# Antibody Fv substitutions against BolA

The target is the bacterial cell division protein BolA.

Target sequence: MDAATVEALLQADLADCEFVVNGEGANYDITVVGDVFEGLRPVQRQQRVYAALSDTIASGDIHAVNIRTYTRAQWQQQSQG

Starting Fv, with each chain numbered sequentially: VH: EVQLQQSGAELVRPGALVKLSCKASGFTLSNYIIHWVKQRPEQGLELIGWIYAKVDDTIYDPKFQDKASITADTSSNTAYLQLSSLTSEDTAVYYCARLVNSRLAYWGQGTTLTVSS VL: DIKMTQSPSSMSASLGESVTITCKASRDIFGILSWYQQKPWKSPKTLIYYADILEDGVPSRFSGSGSGQDYSLTISSLESDDTATYYCLQSLDGPKTFGSGTKLELK

Predicted complex (target, then binder):
């Protein structure tokens, strides 16, 4: 599976989010930006992203993912400095 | 308006094969994950599997791996569920549904399949 | 597989009352749970997703709550239109699994 396909799977489930997916083969670094994460603890944020890929991970097409999540405000602050 | 229109009721014999359809309107089917759901009479709901036509990805619940085949035709905006080697256990209503934010947000009206000897 | 234990299997209640339906997951599902209403001869309709977010167009007398393994759907101020079977669905980890359903009848 490739990064573009992983990004498409995320886009198909997670509404109103932006994605950055890097990786190849079976291992991916995933960043998701969306205000859906406001008010959630880090593990809850990660689990919403994981749920979009869990069937694909179970089938073996993806082995490992590293997930980072941000609200839009957090993302903007990080990119500015 | 988002709609999923399913094909009409089917009466078939055991051992036969059937192909059920689910036509999308108001959205491009290939941009979304479409699930198929089975409900036997007087029983609950079971997920069969899903298709994401944009990337040609199809996933099945292991119980249905040898029973079901899910396909889509993007030119007709239609998803299909094919069921093979039919038995009385396949008598059910079959739904298609569109996934959004980890829930089945839009549902077809269902197709009744009756397998009768 | 994640098992969903839904209770009660059926209940009766009067117009204007409040009722609560519960689903218990076999492990933490982190709020990745949705609730559905199904009327006789009709397809299911989404009520709640992510445990507590109300689907657009669903009356605010429906509410969801819970965390970890324990989740609830509450219907306040019952109306005759609420006669239906209600299902939960966990969507955290595959295969996705429905609860067994709760049939609600109004007296």
């Amino acid at each position: 599976m490739d990064a573009a396909t992983v990004e498409a799977l995320l886009q198909a489930d997670l509404a109103d989010c932006e994605f950055v997916v890097n990786g190849e083969g079976a291992n991916y670094d995933i960043t998701v930006v969306g205000d859906v994460f406001e008010g959630l603890r880090p593990v809850q944020r990660q689990q919403r992203v994981y749920a979009a890929l869990s069937d694909t991970i179970a089938s073996g097409d993806i082995h490992a993912v590293n997930i980072r999540t941000y609200t839009r405000a957090q993302w903007q602050q990080q990119s500015q400095g | 308006e988002v709609q999923l229109q399913q094909s009409g009721a089917e009466l078939v014999r055991p051992g036969a094969l059937v192909k059920l359809s689910c036509k999308a309107s108001g959205f491009t089917l290939s941009n979304y994950i479409i699930h198929w759901v089975k409900q036997r009479p007087e029983q609950g709901l079971e997920l069969i599997g899903w298709i994401y036509a944009k990337v040609d990805d199809t996933i099945y619940d292991p119980k249905f791996q040898d029973k079901a085949s899910i396909t889509a035709d993007t030119s007709s905006n239609t998803a299909y569920l094919q069921l093979s080697s039919l038995t009385s256990e396949d008598t059910a209503v079959y739904y298609c549904a569109r996934l959004v934010n980890s829930r089945l947000a839009y549902w077809g009206q269902g197709t009744t399949l009756t397998v009768s000897s | 597989d994640i098992k969903m234990t839904q209770s009660p299997s059926s209940m009766s209640a009067s117009l204007g009352e409040s009722v609560t339906i519960t689903c218990k997951a076999s492990r933490d599902i982190f709020g990745i749970l949705s609730w559905y209403q199904q009327k006789p001869w009709k397809s299911p309709k989404t009520l709640i997703y992510y445990a507590d977010i109300l689907e657009d167009g669903v009356p605010s007398r429906f509410s969801g709550s819970g965390s970890g393994q324990d989740y609830s759907l509450t219907i306040s101020s019952l109306e005759s239109d609420d006669t239906a079977t209600y299902y939960c669905l966990q969507s955290l980890d595959g295969p996705k699994t429905f609860g067994s359903g709760t049939k609600l009848e109004l007296k």

All structures and effects on binding described here are predicted by computation, not measured.

## Heavy I33L

With heavy I33L, the modelled interaction gets weaker, and the starting design is kept. Heavy Ile33, in CDR-H1, rests against target Ala12 on a helix, and so does leucine. The contacts do not explain the loss, though isoleucine's branching near the backbone may fit this spot better.

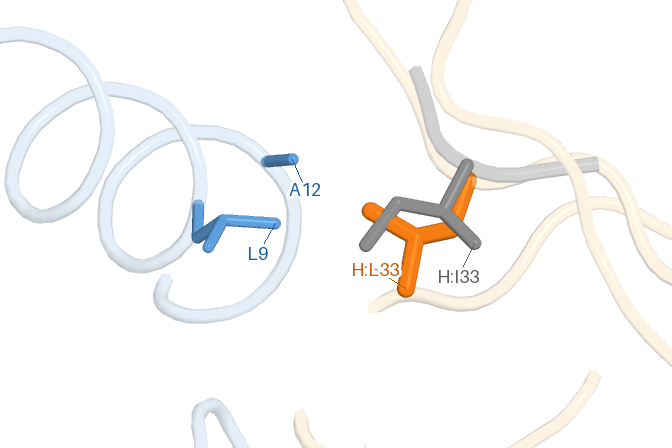
Heavy I33L beside target Leu9 and Ala12, with the old side chain gray, the new one orange and target residues blue. Here and below, any dashes link polar atoms that lie close in one sampled model; a bond that most other predictions lack is treated as absent in the text.

## Heavy L99V and light S91R/L92N

Heavy L99V with light S91R/L92N weakens the modelled interaction and is not retained. In CDR-H3, the shorter heavy Val99 largely loses leucine's contact with target Asp13. In CDR-L3, light Arg91 stays marginal, like the serine. Light Asn92 hydrogen-bonds to target Gln47 but gives up leucine's packing against target Tyr50 and its backbone bond to target Ser54. Light Asp93 also loses hold of target Tyr50, so reduced coverage of that ring may contribute.

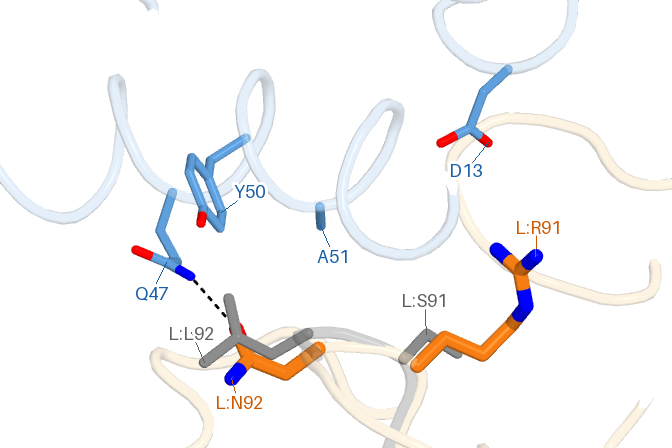
Light S91R/L92N with target Asp13, Gln47, Tyr50 and Ala51.

## Heavy V55W/N101R and light K96Y

Under heavy V55W/N101R and light K96Y, the modelled interaction becomes much weaker, and the design is dropped. No reliable complex is predicted, so only the old contacts can be described. Heavy Val55 lies against target Thr5, heavy Asn101 hydrogen-bonds to target Asp13 and the Ala15 backbone, and light Lys96 forms a salt bridge with target Asp55. Tyrosine cannot supply that charge, and the larger heavy-chain residues may crowd their sites.

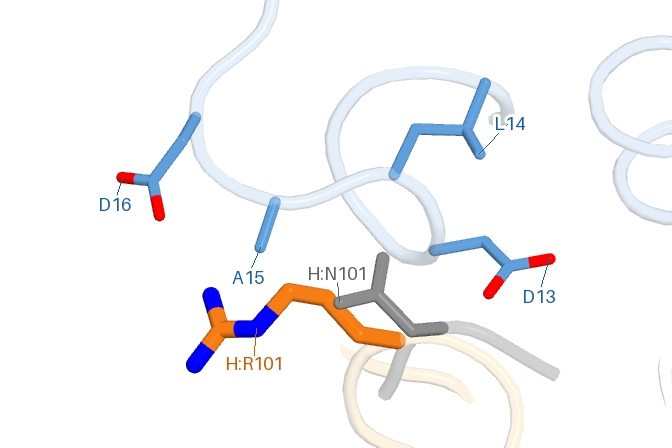
Heavy N101R, laid onto the earlier design's pose, near target Asp13, Leu14, Ala15 and Asp16.

## Heavy K54T/V100Q/S102E

Heavy K54T/V100Q/S102E makes the modelled interaction far weaker, leaving no dependable placement and nothing to carry forward. Heavy Lys54 and Val100 only graze the target in the starting design, whereas heavy Ser102 bonds through its backbone to target Asp13. Glutamate there could repel the aspartate, but its effect is not isolated.

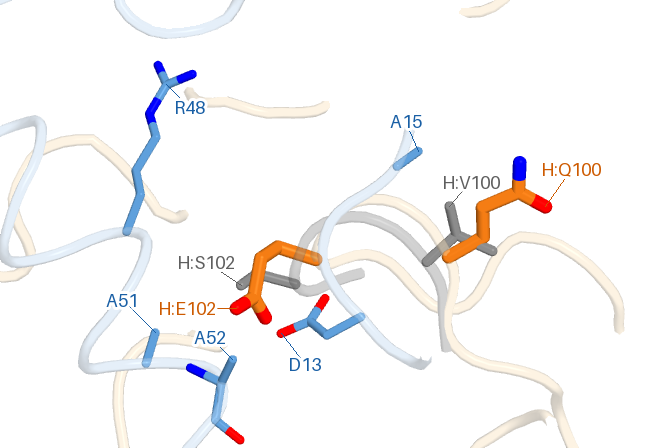
Heavy V100Q/S102E, laid onto the earlier design's pose, with target Asp13, Ala15, Arg48, Ala51 and Ala52.

## Heavy V55P

The single substitution heavy V55P sharply weakens the modelled interaction, so valine stays. Heavy Val55, in CDR-H2, sits against target Thr5, which proline hardly reaches. Proline also restricts the backbone and lacks an amide hydrogen, so it may distort the loop as well.

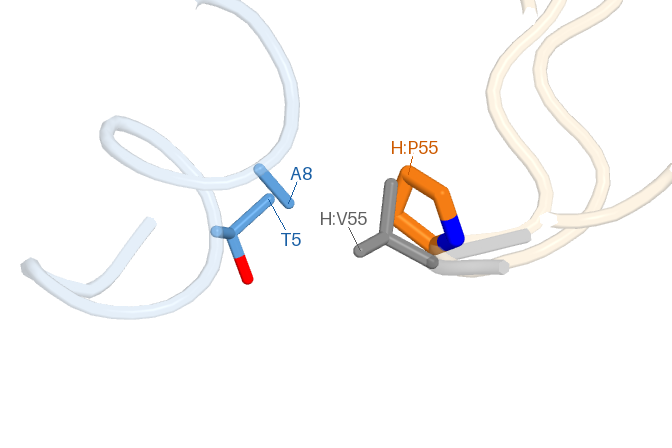
Heavy V55P next to target Thr5 and Ala8.

## Heavy V100L/N101D

With heavy V100L/N101D, the modelled interaction gets stronger, and this becomes the best design so far. Heavy Leu100 reaches target Ala15, in a loop that valine only brushed. Heavy Asp101, similar in shape to asparagine, preserves the hydrogen bonds to target Asp13 and the Ala15 backbone and also presses against Ala15. Closer packing there plausibly explains the gain, although neither substitution can be credited alone.

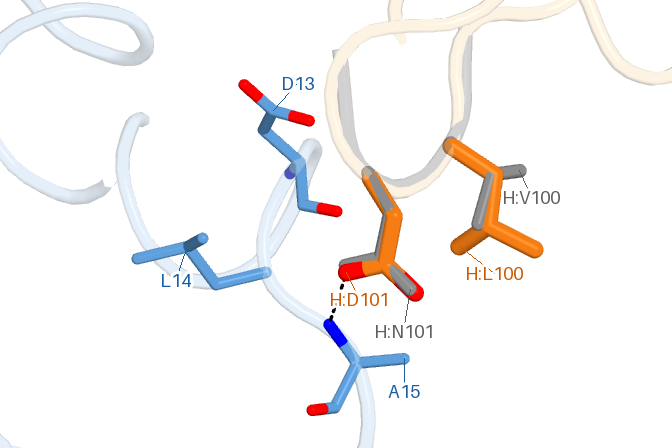
Heavy V100L/N101D with target Asp13, Leu14 and Ala15.

## Heavy K54S and light F30L

Combining heavy K54S with light F30L leaves the modelled interaction much weaker than in the best design so far, which stands. The new complex cannot be placed with confidence. Heavy Lys54 only skims target Gln11, while light Phe30, in CDR-L1, covers target Val43 and Gln47. Losing that broad ring may matter, though so may losing the lysine's charge.

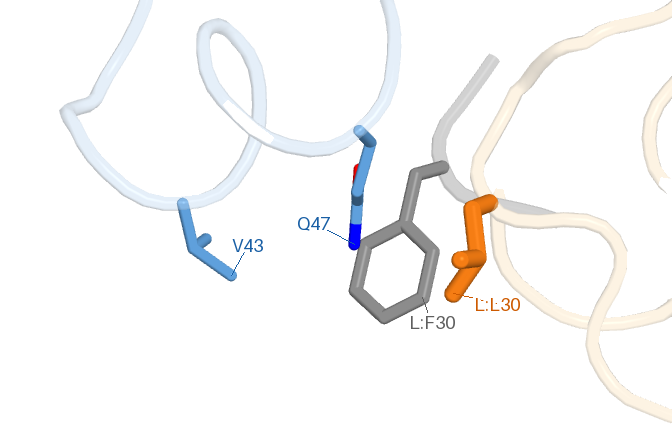
Light F30L near target Val43 and Gln47.

## Heavy L99K

Heavy L99K leaves the modelled interaction essentially unchanged and is not adopted here. Lysine keeps leucine's packing against target Asp13 and adds a salt bridge to it. The cost of removing water from the charged groups may offset their attraction.

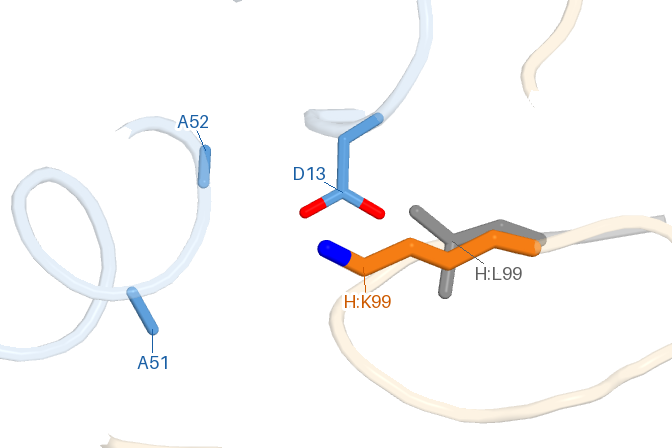
Heavy L99K with target Asp13, Ala51 and Ala52.

## Heavy Y52L

After heavy Y52L, the modelled interaction is stronger, giving a new best design so far. Heavy Tyr52, in CDR-H2, lies against target Ala8, Leu9 and Ala12 and hydrogen-bonds to the Ala8 backbone. Leucine keeps the packing and loses the bond. The contacts alone do not account for the gain, but a smaller aliphatic side chain may sit more comfortably on this nonpolar helix face.

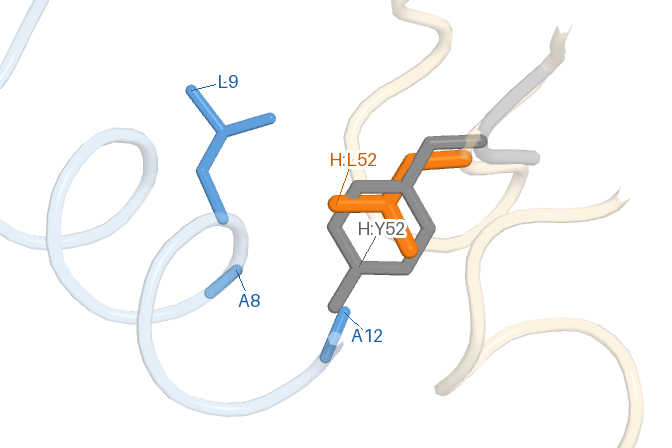
Heavy Y52L against target Ala8, Leu9 and Ala12.

## Heavy D57G and light Y50F/G94E

Heavy D57G with light Y50F/G94E greatly weakens the modelled interaction, yields no trustworthy complex and is discarded. Glycine removes the like-charge pairing of heavy Asp57 with target Asp61, but may loosen CDR-H2. Light Tyr50, which lies against target Arg48, loses its hydroxyl. Light Gly94 bonds through its backbone to target Asp55, so glutamate could bring both crowding and repulsion there. These possible causes cannot be separated.

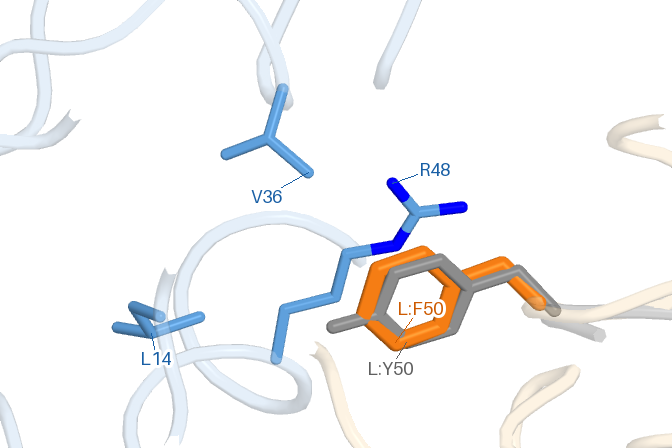
Light Y50F with target Leu14, Val36 and Arg48.

## Heavy L100V and light Y50N/P95I

For heavy L100V with light Y50N/P95I, the modelled interaction is far weaker, and the substitutions are set aside. Light Asn50, in CDR-L2, retains little of tyrosine's contact with target Arg48. Heavy position 100, by now only lightly engaged, and light position 95 are peripheral before and after, although replacing proline may reshape CDR-L3.

Elsewhere, heavy Asp101 gains a salt bridge to target Arg48 but loses a backbone bond to target Asp13, and heavy Trp50 loses its hydrogen bond to target Asp55. These losses and the missing ring may outweigh the new contacts.

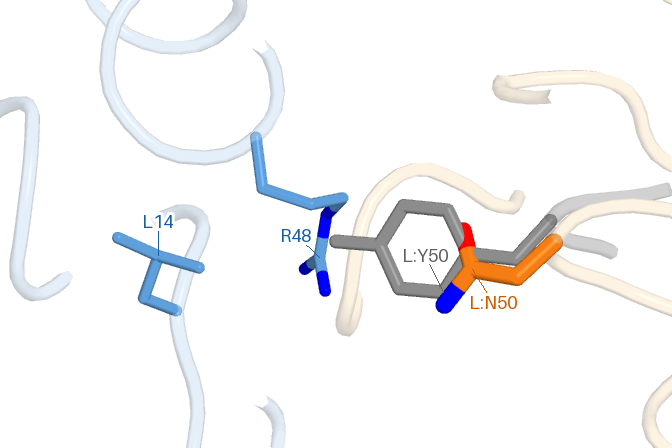
Light Y50N near target Leu14 and Arg48.

## Heavy N31D/Y32H

Heavy N31D/Y32H makes no appreciable difference to the modelled interaction, so the best design so far is kept. Both CDR-H1 positions only graze target Ala12, before and after. They probably lie too near the interface edge for these changes to matter.

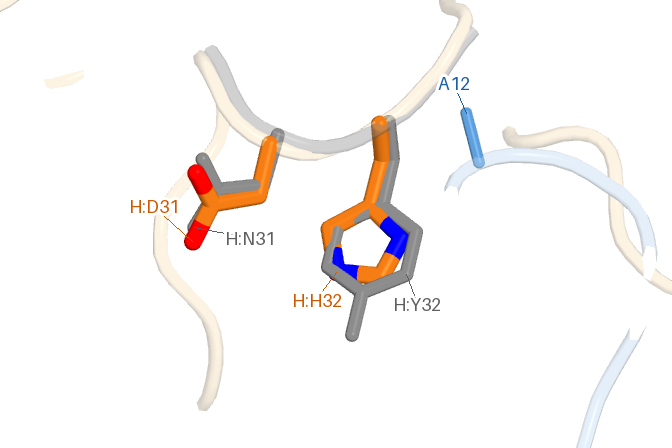
Heavy N31D/Y32H beside target Ala12.

## Heavy L99I and light L92M

The modelled interaction stays about level under heavy L99I and light L92M, and neither is carried forward. Heavy Ile99 still meets target Asp13. Light Met92 reproduces leucine's packing against target Gln47 and Tyr50 and its backbone bond to target Ser54. Some surrounding contacts shift, including loss of the hydrogen bond from light Asp93 to target Tyr50. Similarly sized nonpolar side chains appear to be tolerated at both sites.

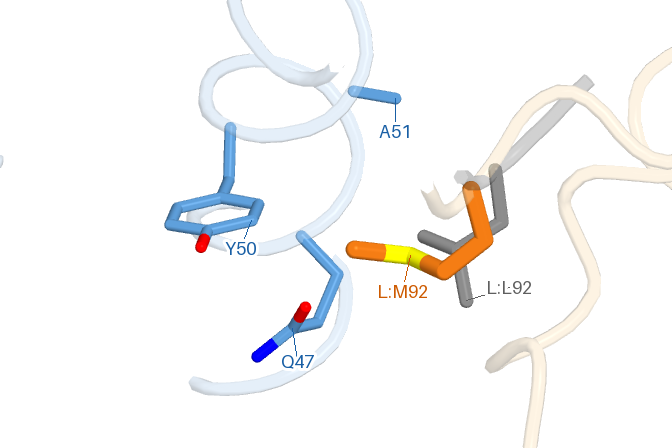
Light L92M with target Gln47, Tyr50 and Ala51.

## Heavy L99F and light S91H/L92Y

Introducing heavy L99F and light S91H/L92Y makes the modelled interaction much weaker, and the design is rejected. Heavy Phe99 still contacts target Asp13, and light His91 remains marginal. Light Tyr92 keeps leucine's contacts and adds a hydrogen bond to target Gln47. Light Asp93, however, loses its packing against target Tyr50 along with its hydrogen bond. The contacts only partly explain so large a decline, and crowding by the new rings is a possibility.

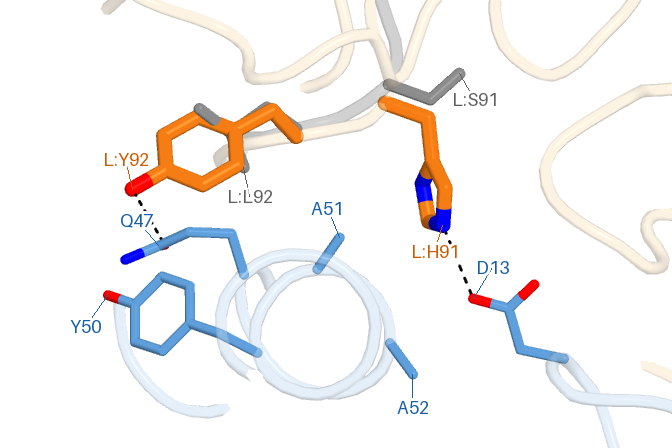
Light S91H/L92Y with target Asp13, Gln47, Tyr50, Ala51 and Ala52.

## Heavy N31V/D101H and light F30H

With heavy N31V/D101H and light F30H, the modelled interaction weakens greatly, no credible pose emerges, and the best design so far stands. Heavy Asn31 is peripheral, but heavy Asp101 bonds to target Asp13 and Ala15, and light Phe30 covers target Val43 and Gln47. Histidine may be too bulky for the former site and too polar for the latter, though neither change is tested alone.

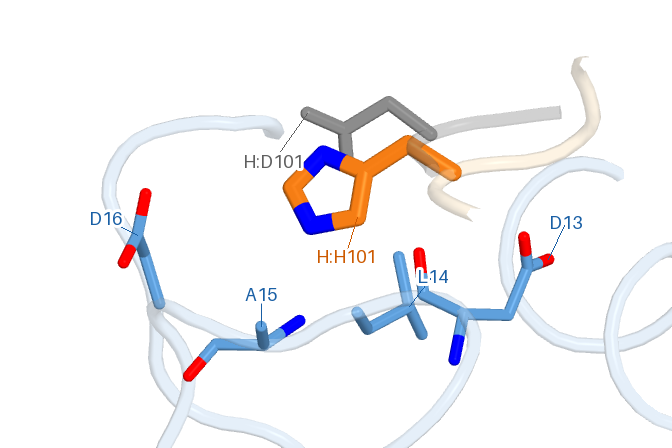
Heavy D101H near target Asp13, Leu14, Ala15 and Asp16.

## Heavy L52W

Heavy L52W produces a far weaker modelled interaction, and leucine is retained. Heavy Leu52 fits against target Ala8, Leu9 and Ala12, whereas tryptophan leaves the binding arrangement uncertain. The preference for leucine over tyrosine, and the poor result with tryptophan, suggest limited room against this helix.

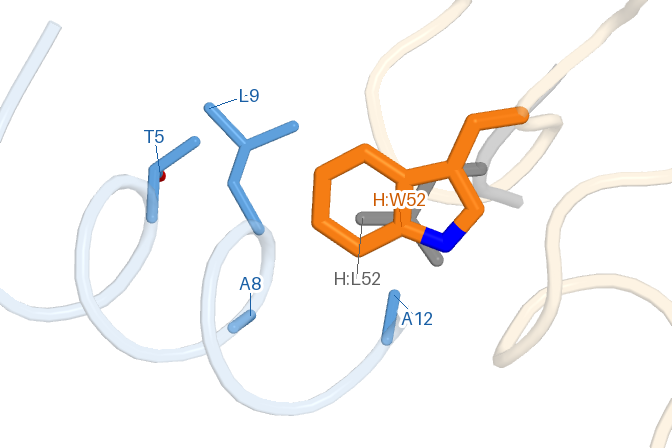
Heavy L52W with target Thr5, Ala8, Leu9 and Ala12.

## Heavy D57L/L99K/D101N

Heavy D57L/L99K/D101N strengthens the modelled interaction and becomes the best design so far. Heavy Leu57 replaces an aspartate that sat near the like-charged target Asp61, and it nestles against target Met1 and Leu9. Heavy Lys99 forms a salt bridge with target Asp13, while the restored heavy Asn101 keeps the hydrogen bonds to target Asp13 and Ala15. Elsewhere, light Lys96 gains a bond to target Ser54, and light Ile32 loses contact with target Gln47 and Ala51.

Since L99K alone was neutral earlier, exchanging repulsion for nonpolar packing at heavy position 57 is a plausible contributor, but no design isolates it.

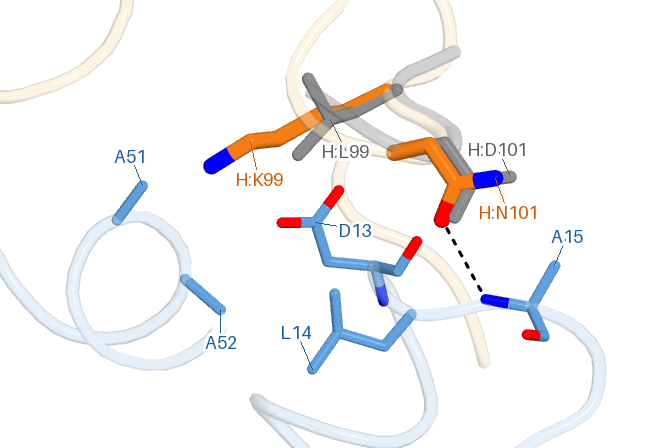
Heavy L99K/D101N with target Asp13, Leu14, Ala15, Ala51 and Ala52.

## The resulting design

The best design overall carries heavy Y52L/D57L/L99K/V100L and an unchanged light chain. Its modelled interaction is far stronger than that of the starting design, and its interface is predicted with confidence.

Final sequence: VH: EVQLQQSGAELVRPGALVKLSCKASGFTLSNYIIHWVKQRPEQGLELIGWILAKVDLTIYDPKFQDKASITADTSSNTAYLQLSSLTSEDTAVYYCARKLNSRLAYWGQGTTLTVSS VL: DIKMTQSPSSMSASLGESVTITCKASRDIFGILSWYQQKPWKSPKTLIYYADILEDGVPSRFSGSGSGQDYSLTISSLESDDTATYYCLQSLDGPKTFGSGTKLELK

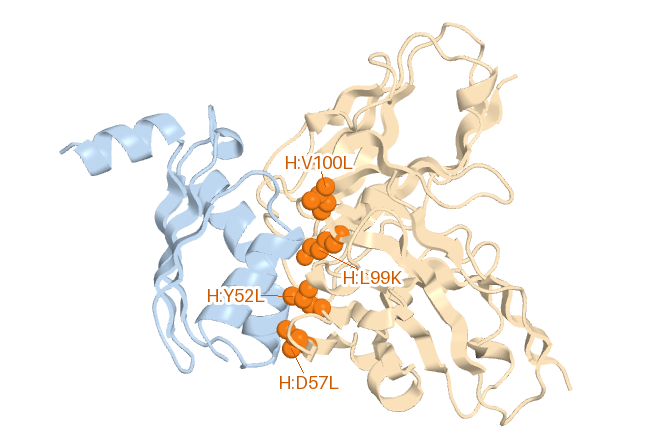
The whole final complex, with the target pale blue, the binder pale orange and side chains that differ from the start as orange spheres.

## What the predictions favor against BolA

Over target Met1, Thr5, Ala8, Leu9 and Ala12, the predictions favor aliphatic side chains: heavy Ile33, Leu52, Val55 and Leu57. Shape matters, since leucine at heavy 33, tryptophan at heavy 52 and proline at heavy 55 each weaken the modelled interaction.

Target Asp13 and Ala15 are held by hydrogen bonds from heavy 101, and Asp13 also by the backbone of heavy Ser102. Asparagine or aspartate suits heavy 101, while leucine, isoleucine or lysine is tolerated at heavy 99. Target Asp55 is met by heavy Trp50 and Ile59 and by the positive charge of light Lys96.

Along target Val43, Gln47, Arg48 and Tyr50, the favored designs keep aromatic light Phe30 and Tyr50, leucine or methionine at light 92, and light Asp93 against the target's tyrosine.

Evidence from combined substitutions is less certain. It argues against larger residues at heavy 101, added rings at heavy 99 and light 91 and 92, glutamate at heavy 102 or light 94, and an acidic side chain beside target Asp61. An extra hydrogen bond or salt bridge does not by itself ensure stronger predicted binding.